# Substitutions in a nanobody against a DUF1273 protein

The target was a DUF1273 domain-containing protein from the Patescibacteria group.

Target sequence: MKWIIFTGTWQLTNKEVENDVRQAVRRVFERGDGLATGGATGVDYFAMDEFVKLNPSCTRIRIFIPARLDHFIDDYRKSWKHSPINDTDIDNLEYLLKLIKERNPSAVFEVRKESGDISQEEYDIRHNEEVTFSDEIYAFQVNDSSGTSDTIEKAKKAGLPISLHKTYTIAE

Starting nanobody, numbered sequentially along the chain: QLQLVESGGGLVQAGGSMRLSCAASGSIRTDLVGWHRQAPGKQRELVAAISYGGTSYDDSVKGRFTISRDNTKNTVYLQMNSLKVEDTAVYYCARRIDPYNPRYYWGQGTQVTVSS

Co-folded model of the target and the binder:
């Protein structure tokens, strides 16, 4: 069984991006492989939501977050309030992550469980754990996003194959 | 590799105007970009921010400062009007790129000095 990271846009999406992500997830599931994500909105959410429908026990999904789930969500709301992500998007993410953790606590890797601000070190550890655990990356990049480019560059440096890299342009 | 270079600072009289530029080496169109400032003896504070979700401003600068973005030049601007002595600070451009790596990437800063 291989573990495939799904990464990409977290804020601006459309039907084409969503359909492509969900279709790629079905192919990953059908060939007997597992899903890995960083637990974000957008591409991560589409991938996790689709995979949970196919694997309700959550035995073939792994989510890498920098802190205990409740602290991660609180930080997400505070950090991205100036983005197009609304409270409903974050509520949906929180619900899905809690569901996955309830069904299989081992599916959610939390770097730090103590309270307090999440440091850059915990985010770096989260990334390193995800890359070390996984075999391949599928990237769904919107508008030349620097975040997706950064993830791709780090993966290349770590020797992790980029097996799929789809690009999209979405008008404001 | 997410480098930012600020320019446009200098000396200006109170009531005057100044435009700061923040040039990125790569695309900024998907980023949360902010202008921050640090006056002597004070903490660094967010002044203005821009993203896909729009713009926001600290109350102390509303109506006087305007943040804008040129995605073709990968540059963010801060237009500062009706400048006050209290606006004297080092101004820093900062970017955050996604929830996986929410660290601030900072420029080196540009000094703005408002004289009475």
């Amino acid at each position: 069984m291989k573990w495939i990271i799904f990464t990409g846009t977290w804020q601006l999406t459309n039907k084409e991006v969503e359909n492509d992500v969900r279709q790629a997830v079905r192919r990953v599931f059908e060939r007997g492989d597992g899903l890995a994500t960083g637990g974000a909105t957008g591409v991560d959410y589409f991938a996790m939501d689709e995979f949970v429908k196919l694997n309700p026990s959550c035995t073939r999904i792994r989510i890498f977050i920098p802190a205990r789930l409740d602290h991660f969500i609180d930080d997400y709301r505070k950090s991205w309030k100036h983005s197009p992500i609304n409270d409903t998007d974050i509520d949906n993410l929180e619900y899905l992550l809690k569901l996955i953790k309830e069904r299989n606590p081992s599916a959610v890797f939390e770097v730090r469980k103590e309270s307090g601000d999440i440091s850059q070190e915990e985010y770096d550890i989260r990334h390193n754990e995800e890359v070390t655990f996984s075999d391949e990356i599928y990237a769904f990049q919107v508008n030349d996003s620097s975040g997706t480019s950064d993830t791709i560059e780090k993966a290349k440096k770590a020797g992790l194959p980029i097996s799929l890299h789809k690009t999209y342009t979405i008008a404001e | 590799q997410l480098q930012l270079v600020e320019s446009g600072g200098g000396l200006v009289q109170a009531g005057g105007s100044m435009r700061l530029s923040c040039a990125a080496s790569g695309s900024i169109r998907t980023d949360l970009v902010g202008w921050h400032r640090q006056a002597p003896g004070k903490q660094r504070e967010l002044v203005a921010a821009i993203s896909y979700g729009g713009t926001s401003y600290d109350d102390s600068v509303k109506g006087r400062f305007t943040i804008s973005r040129d995605n073709t030049k990968n540059t963010v601007y801060l237009q500062m009007n009706s400048l006050k002595v209290e606006d004297t600070a080092v101004y820093y451009c900062a970017r955050r790129i996604d929830p996986y790596n929410p660290r601030y990437y900072w420029g080196q800063g540009t000094q703005v000095t408002v004289s009475s």

All structures and binding effects here were computed rather than measured, and may be mistaken.

1. What N101S did, basically, was sharply reduce predicted binding. In the starting design, N101 of CDR3 hydrogen-bonded to target Q120; with serine, the nanobody could not be placed reliably. The shorter side chain may have fallen out of reach in this loop conformation. The starting design remained the current lead.

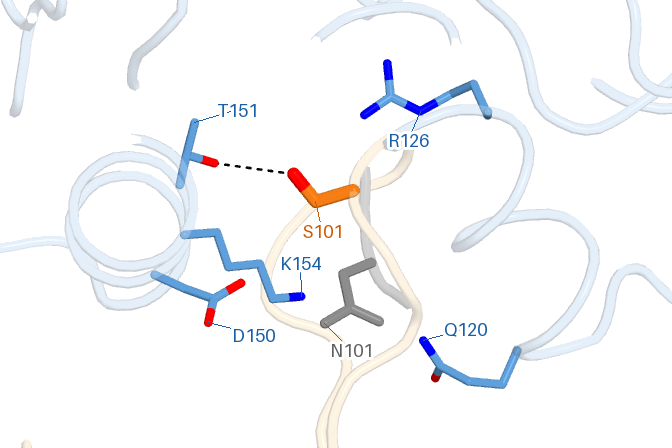
N101S near target Q120, D150 and K154, with the old side chain gray, the new one orange and target residues blue. Only one of the repeated predictions is pictured each time, with dashes for its possible hydrogen bonds; the text goes by what most predictions agree on, which may be fewer bonds.

2. L32Y+N101S: a far worse predicted binder. L32 in CDR1 had rested against target W80, and N101 had bonded to target Q120. No dependable complex emerged, and since N101S was already damaging alone, this variant said little about the tyrosine.

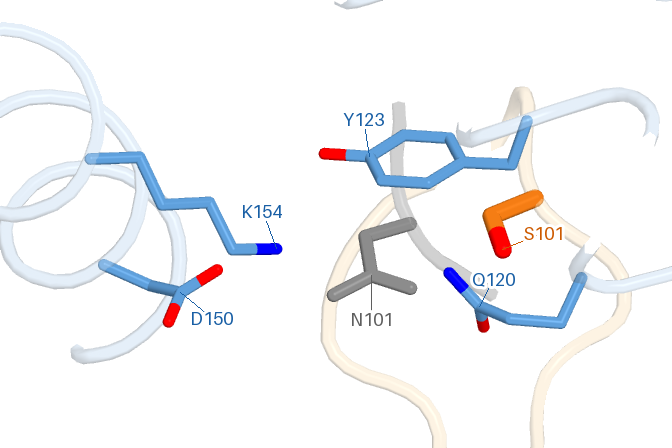
N101S beside target Q120, Y123, D150 and K154.

3. With I97R+N101D in place, the nanobody was expected to bind far worse. I97 in CDR3 had lain across target S146, G147 and D150. Arginine brought length and charge to that close contact, while aspartate removed the hydrogen-bond donor from the side chain at 101. Either could have hurt, but there was no trustworthy structure to decide.

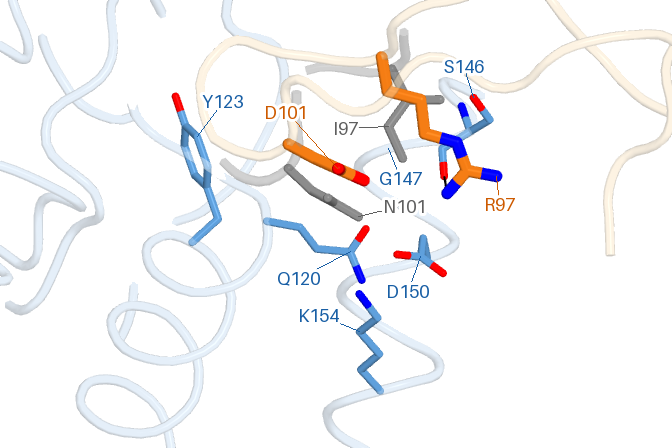
I97R+N101D with target Q120, S146, G147 and D150.

4. What G53Y did was greatly weaken modelled binding. G53 in CDR2 had only grazed target H82, S83 and P84, and the variant found no convincing placement. Perhaps there was no room for a ring, or the turn needed backbone angles that glycine adopts most easily.

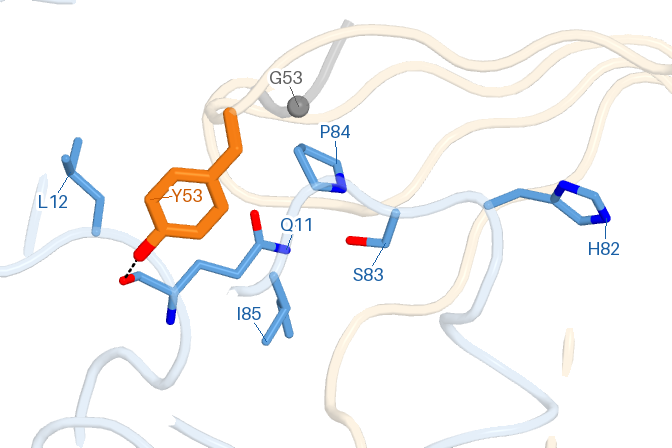
G53Y next to target H82, S83 and P84.

5. G54Y+P102G: a better predicted binder, which became the current lead. G54 in CDR2 had made no lasting contact, whereas Y54 lay against target S83 and P84, proline being a good partner for an aromatic ring. In CDR3, glycine largely gave up the packing of P102 against target Y123. Nanobody S51 switched its hydrogen bond from target H82 to Q11, and nanobody R29 gained one to the backbone of target N143. New packing, a freer CDR3 or both could have been responsible.

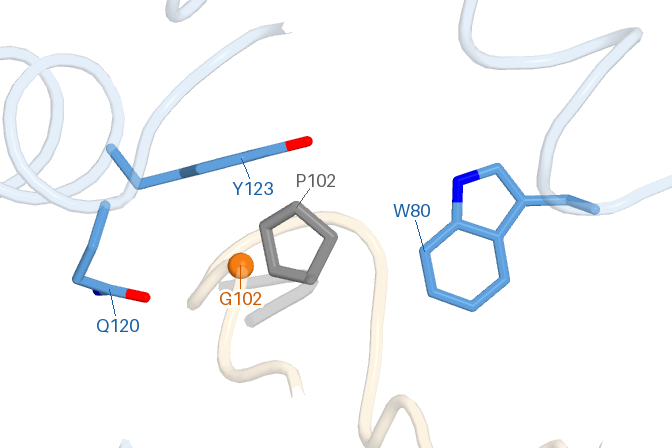
P102G with target W80, Q120 and Y123.

6. With Y52F+N101V, the nanobody was predicted to bind about as well as the current lead, which was retained. F52 in CDR2 still touched target Q11, L12 and E172 but lacked the hydroxyl that had bonded to N143. In the current lead, N101 hydrogen-bonded to target G147, D150, T151 and K154; valine merely rested against G147 and D150, keeping the backbone bond to Q120. That polar network was apparently worth less than it looked, or new bonds elsewhere compensated.

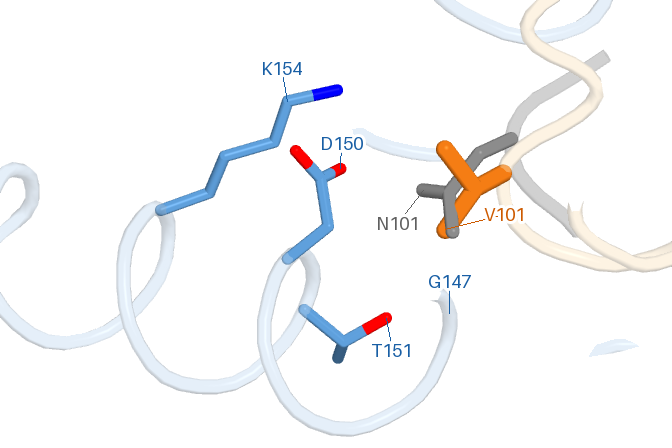
N101V among target G147, D150, T151 and K154.

7. What P99W did was reduce predicted binding. P99 in CDR3 had nestled among the aromatic target residues W10, Y76 and W80. Tryptophan lay elsewhere, hydrogen-bonding to target T7 and touching G8, F140 and T151 among others, while nanobody I97 lost contact with target D150. The compact proline seemed to fit its aromatic surroundings in a way that these broader contacts could not replace.

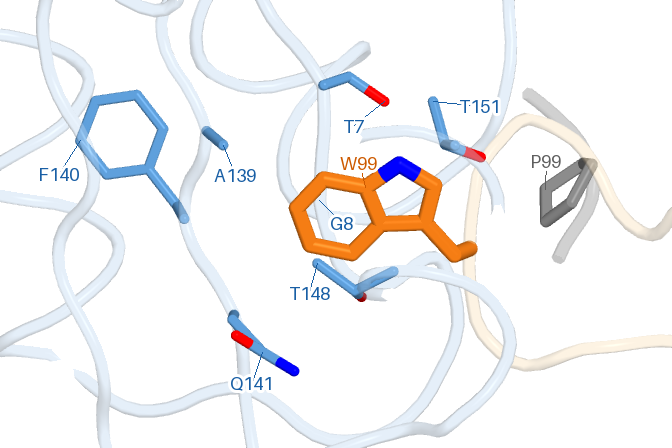
P99W, with the old binder laid onto the new pose, near target T7, G8, F140 and T151.

8. Y52F: essentially no change in computed binding, and no change of lead. The ring kept its contacts with target Q11, L12 and E172. Its hydrogen bond to target N143 disappeared, as did one from the backbone of nanobody T30 to target Q11, suggesting that the hydroxyl was dispensable.

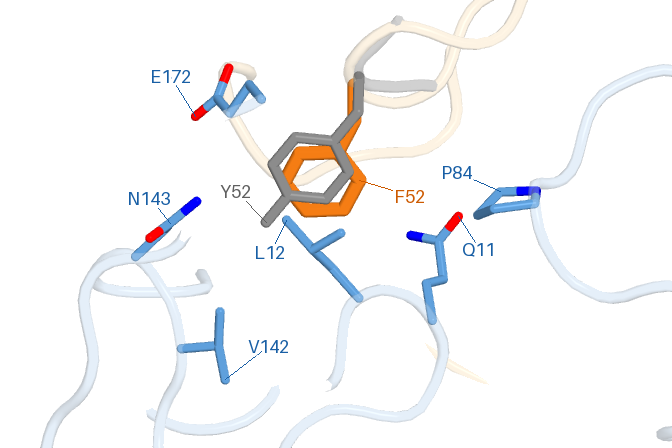
Y52F beside target Q11, L12, N143 and E172.

9. With R95T+N101S in place, binding was expected to stay about the same, and the pair was not kept. R95 in CDR3 had just brushed target S146, and threonine made no persistent contact. S101 retained the backbone bond to target Q120 and a hydrogen bond to D150, shedding the rest of the asparagine's network.

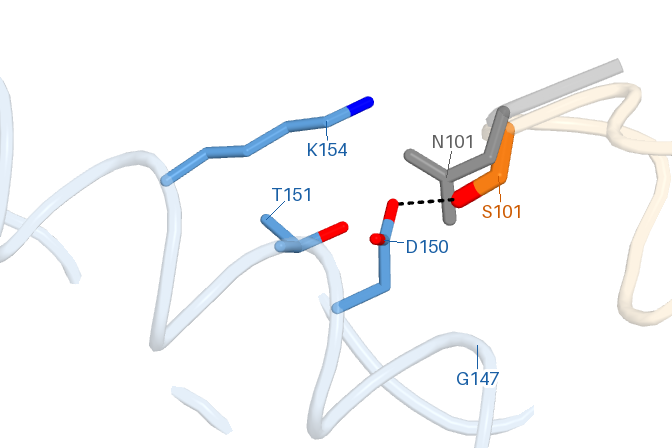
N101S with target G147, D150, T151 and K154.

10. What N101S did alone was boost predicted binding, and this variant became the current lead. Serine kept only the backbone bond to target Q120, so the contacts did not explain the gain. Comparison with variant 9 implied that R95T had cancelled the benefit. The same serine had been very damaging before G54Y+P102G, possibly because it needed a flexible neighbour at 102.

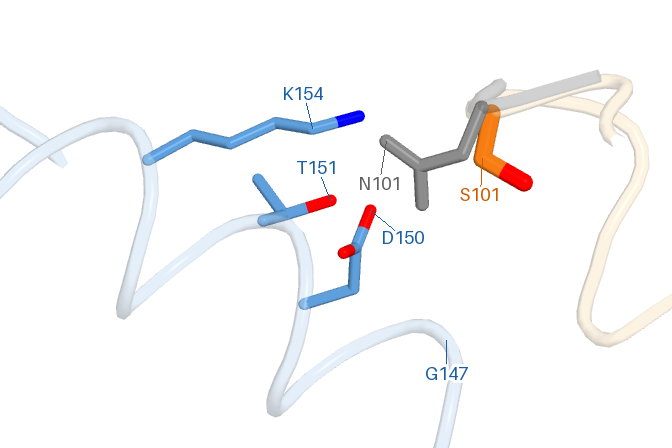
N101S and the surrounding target residues G147, D150, T151 and K154.

11. G102P: a far worse predicted binder. The restored proline pressed against target Q120 and Y123, which glycine had hardly reached. However, the backbone hydrogen bonds from nanobody Y100 to target R126, and from nanobody S101 and R103 to target Q120, all vanished. Proline probably constrained CDR3 so that its main chain could no longer meet those partners, a reading consistent with the serine and proline pairing in variant 1.

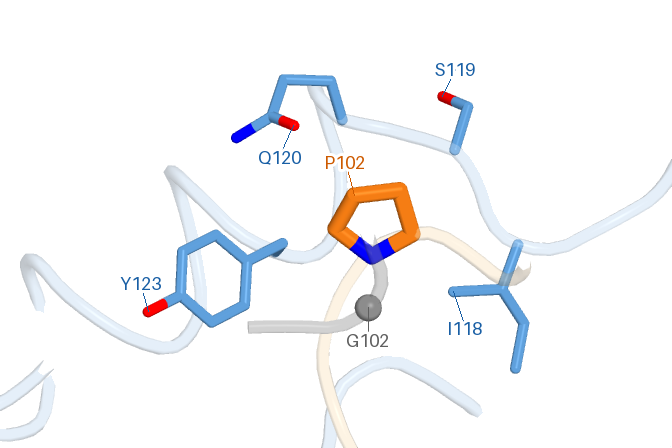
G102P near target I118, S119, Q120 and Y123.

12. With L32Y in place, the nanobody was modelled as binding worse. Leucine had touched both target W80 and H82, whereas tyrosine held only H82, and the backbone bond from nanobody I97 to target W10 was lost. In this background, the larger ring seemed to sit less comfortably beside CDR3.

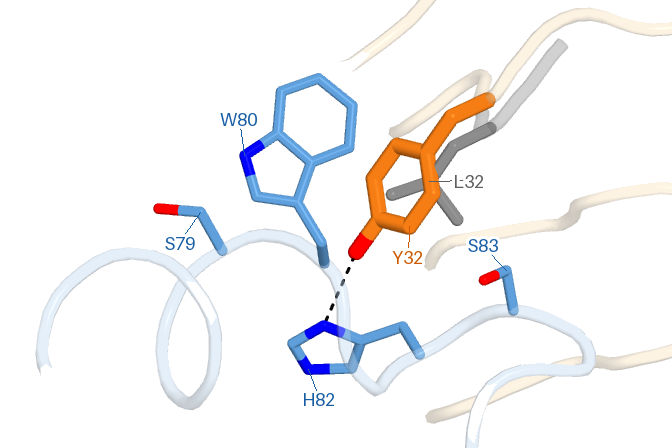
L32Y beside target S79, W80, H82 and S83.

13. What D31Y+G102Q did was cut predicted binding severely. D31 in CDR1 had made only glancing contact with target S146, as had G102 with target Q120 and Y123. Both substitutions added bulk, and glutamine also restricted the backbone. With no credible complex to inspect, neither could be singled out.

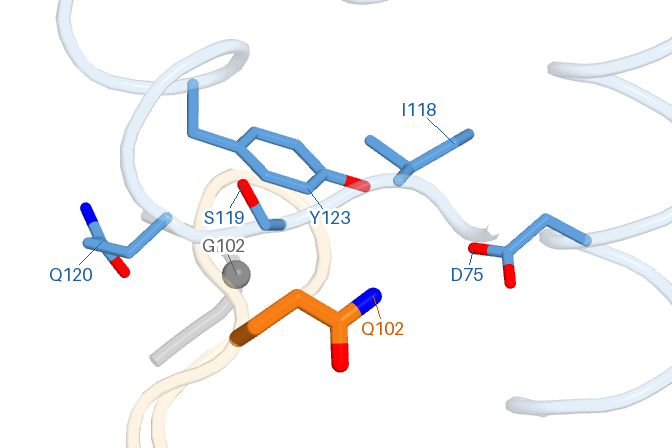
G102Q with target D75, S119, Q120 and Y123.

14. L32Y+Y100K: a better predicted binder, and both substitutions passed into the current lead. Y100 in CDR3 had lain against target G38, R126 and E130, hydrogen-bonding to E130. Lysine kept the G38 and R126 contacts and added a salt bridge to target D44 and a hydrogen bond to T7. Y32 now reached both target W80 and H82, and nanobody R103 gained a salt bridge to target D150. Since L32Y alone had hurt the same lead, the gain pointed to Y100K, whose long, positively charged side chain presumably suited this acidic site. Whether Y32 helped alongside it was not tested.

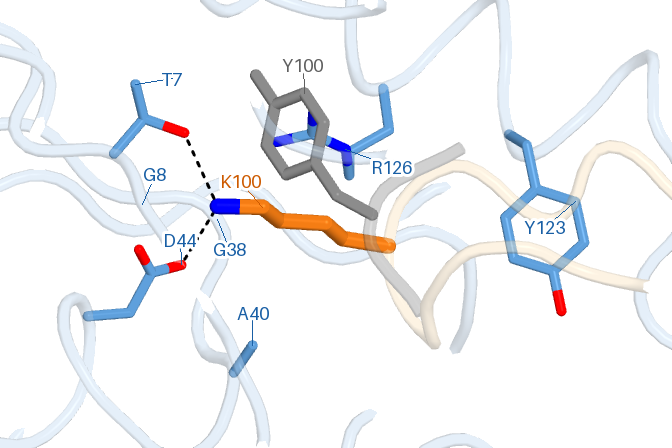
Y100K among target T7, G38, D44 and R126.

15. With S27L+R29T, the nanobody was expected to bind far worse. In CDR1, S27 had no regular partner, and leucine only skimmed target D144. R29 had lain against target N143 and formed a salt bridge with E172; threonine lost both interactions. Farther away, nanobody Y104 came off target W80 and Y123. Losing the arginine was a likely cause, although the substitutions were not separated.

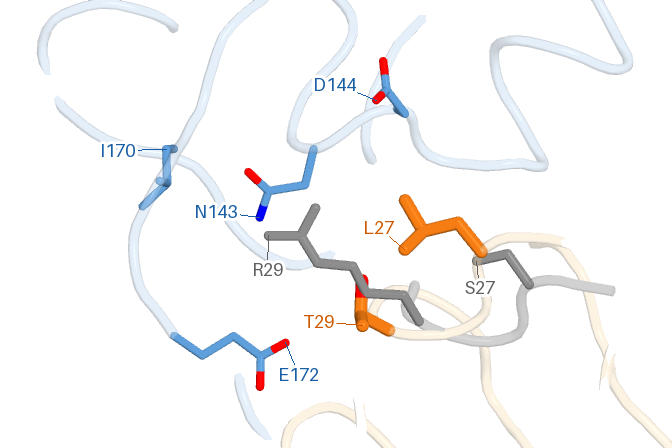
S27L+R29T near target N143, D144, I170 and E172.

16. What R103A did was lower predicted binding, leaving the current lead in place. R103 in CDR3 had formed salt bridges with target D124 and D150, despite the like charge of nearby K154. Alanine kept the backbone bond to target Q120 and touched S119 and Y123, while nanobody R96 rearranged its contacts. These changes apparently could not make up for the lost charge pairs.

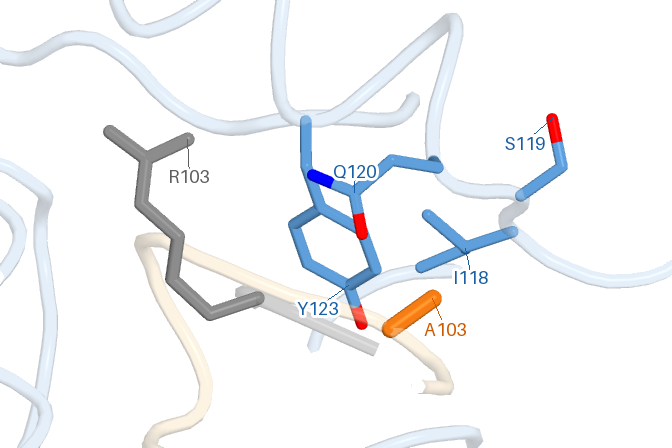
R103A, with the old binder laid onto the new pose, beside target S119, Q120 and Y123.

The best design overall was variant 14, carrying L32Y+G54Y+Y100K+N101S+P102G. It was predicted to bind far better than the starting nanobody, with moderate confidence in the modelled interface.

Final sequence: QLQLVESGGGLVQAGGSMRLSCAASGSIRTDYVGWHRQAPGKQRELVAAISYGYTSYDDSVKGRFTISRDNTKNTVYLQMNSLKVEDTAVYYCARRIDPKSGRYYWGQGTQVTVSS

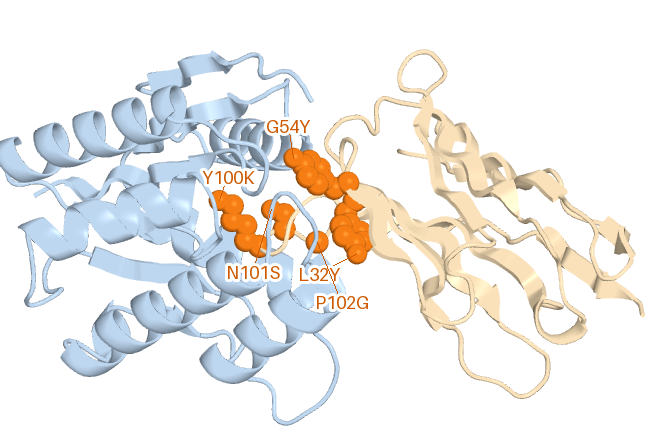
The whole final complex, with the target pale blue, the binder pale orange and side chains that differ from the start as orange spheres.

Against this target, the predictions favored a CDR3 combining compact packing with well-placed positive charge: I97 across target S146 and G147, P99 among target W10, Y76 and W80, lysine at 100 reaching target D44, and arginine at 103 between target D124 and D150. They preferred serine at 101 together with glycine at 102, probably because a pliable loop could offer its backbone to target Q120 and R126.

Outside CDR3, the favored design had an aromatic ring at 52, where tyrosine and phenylalanine served about equally, and a side chain at 32 touching both target W80 and H82. It also placed R29 by target E172 and Y54 against target P84, though both were tested only in paired substitutions. The predictions argued against large aromatic residues at nanobody positions 53 and 99, proline at 102 beside S101, and removing the arginines at 95 or 103. They also favored retrying a rejected substitution once its neighbours had changed.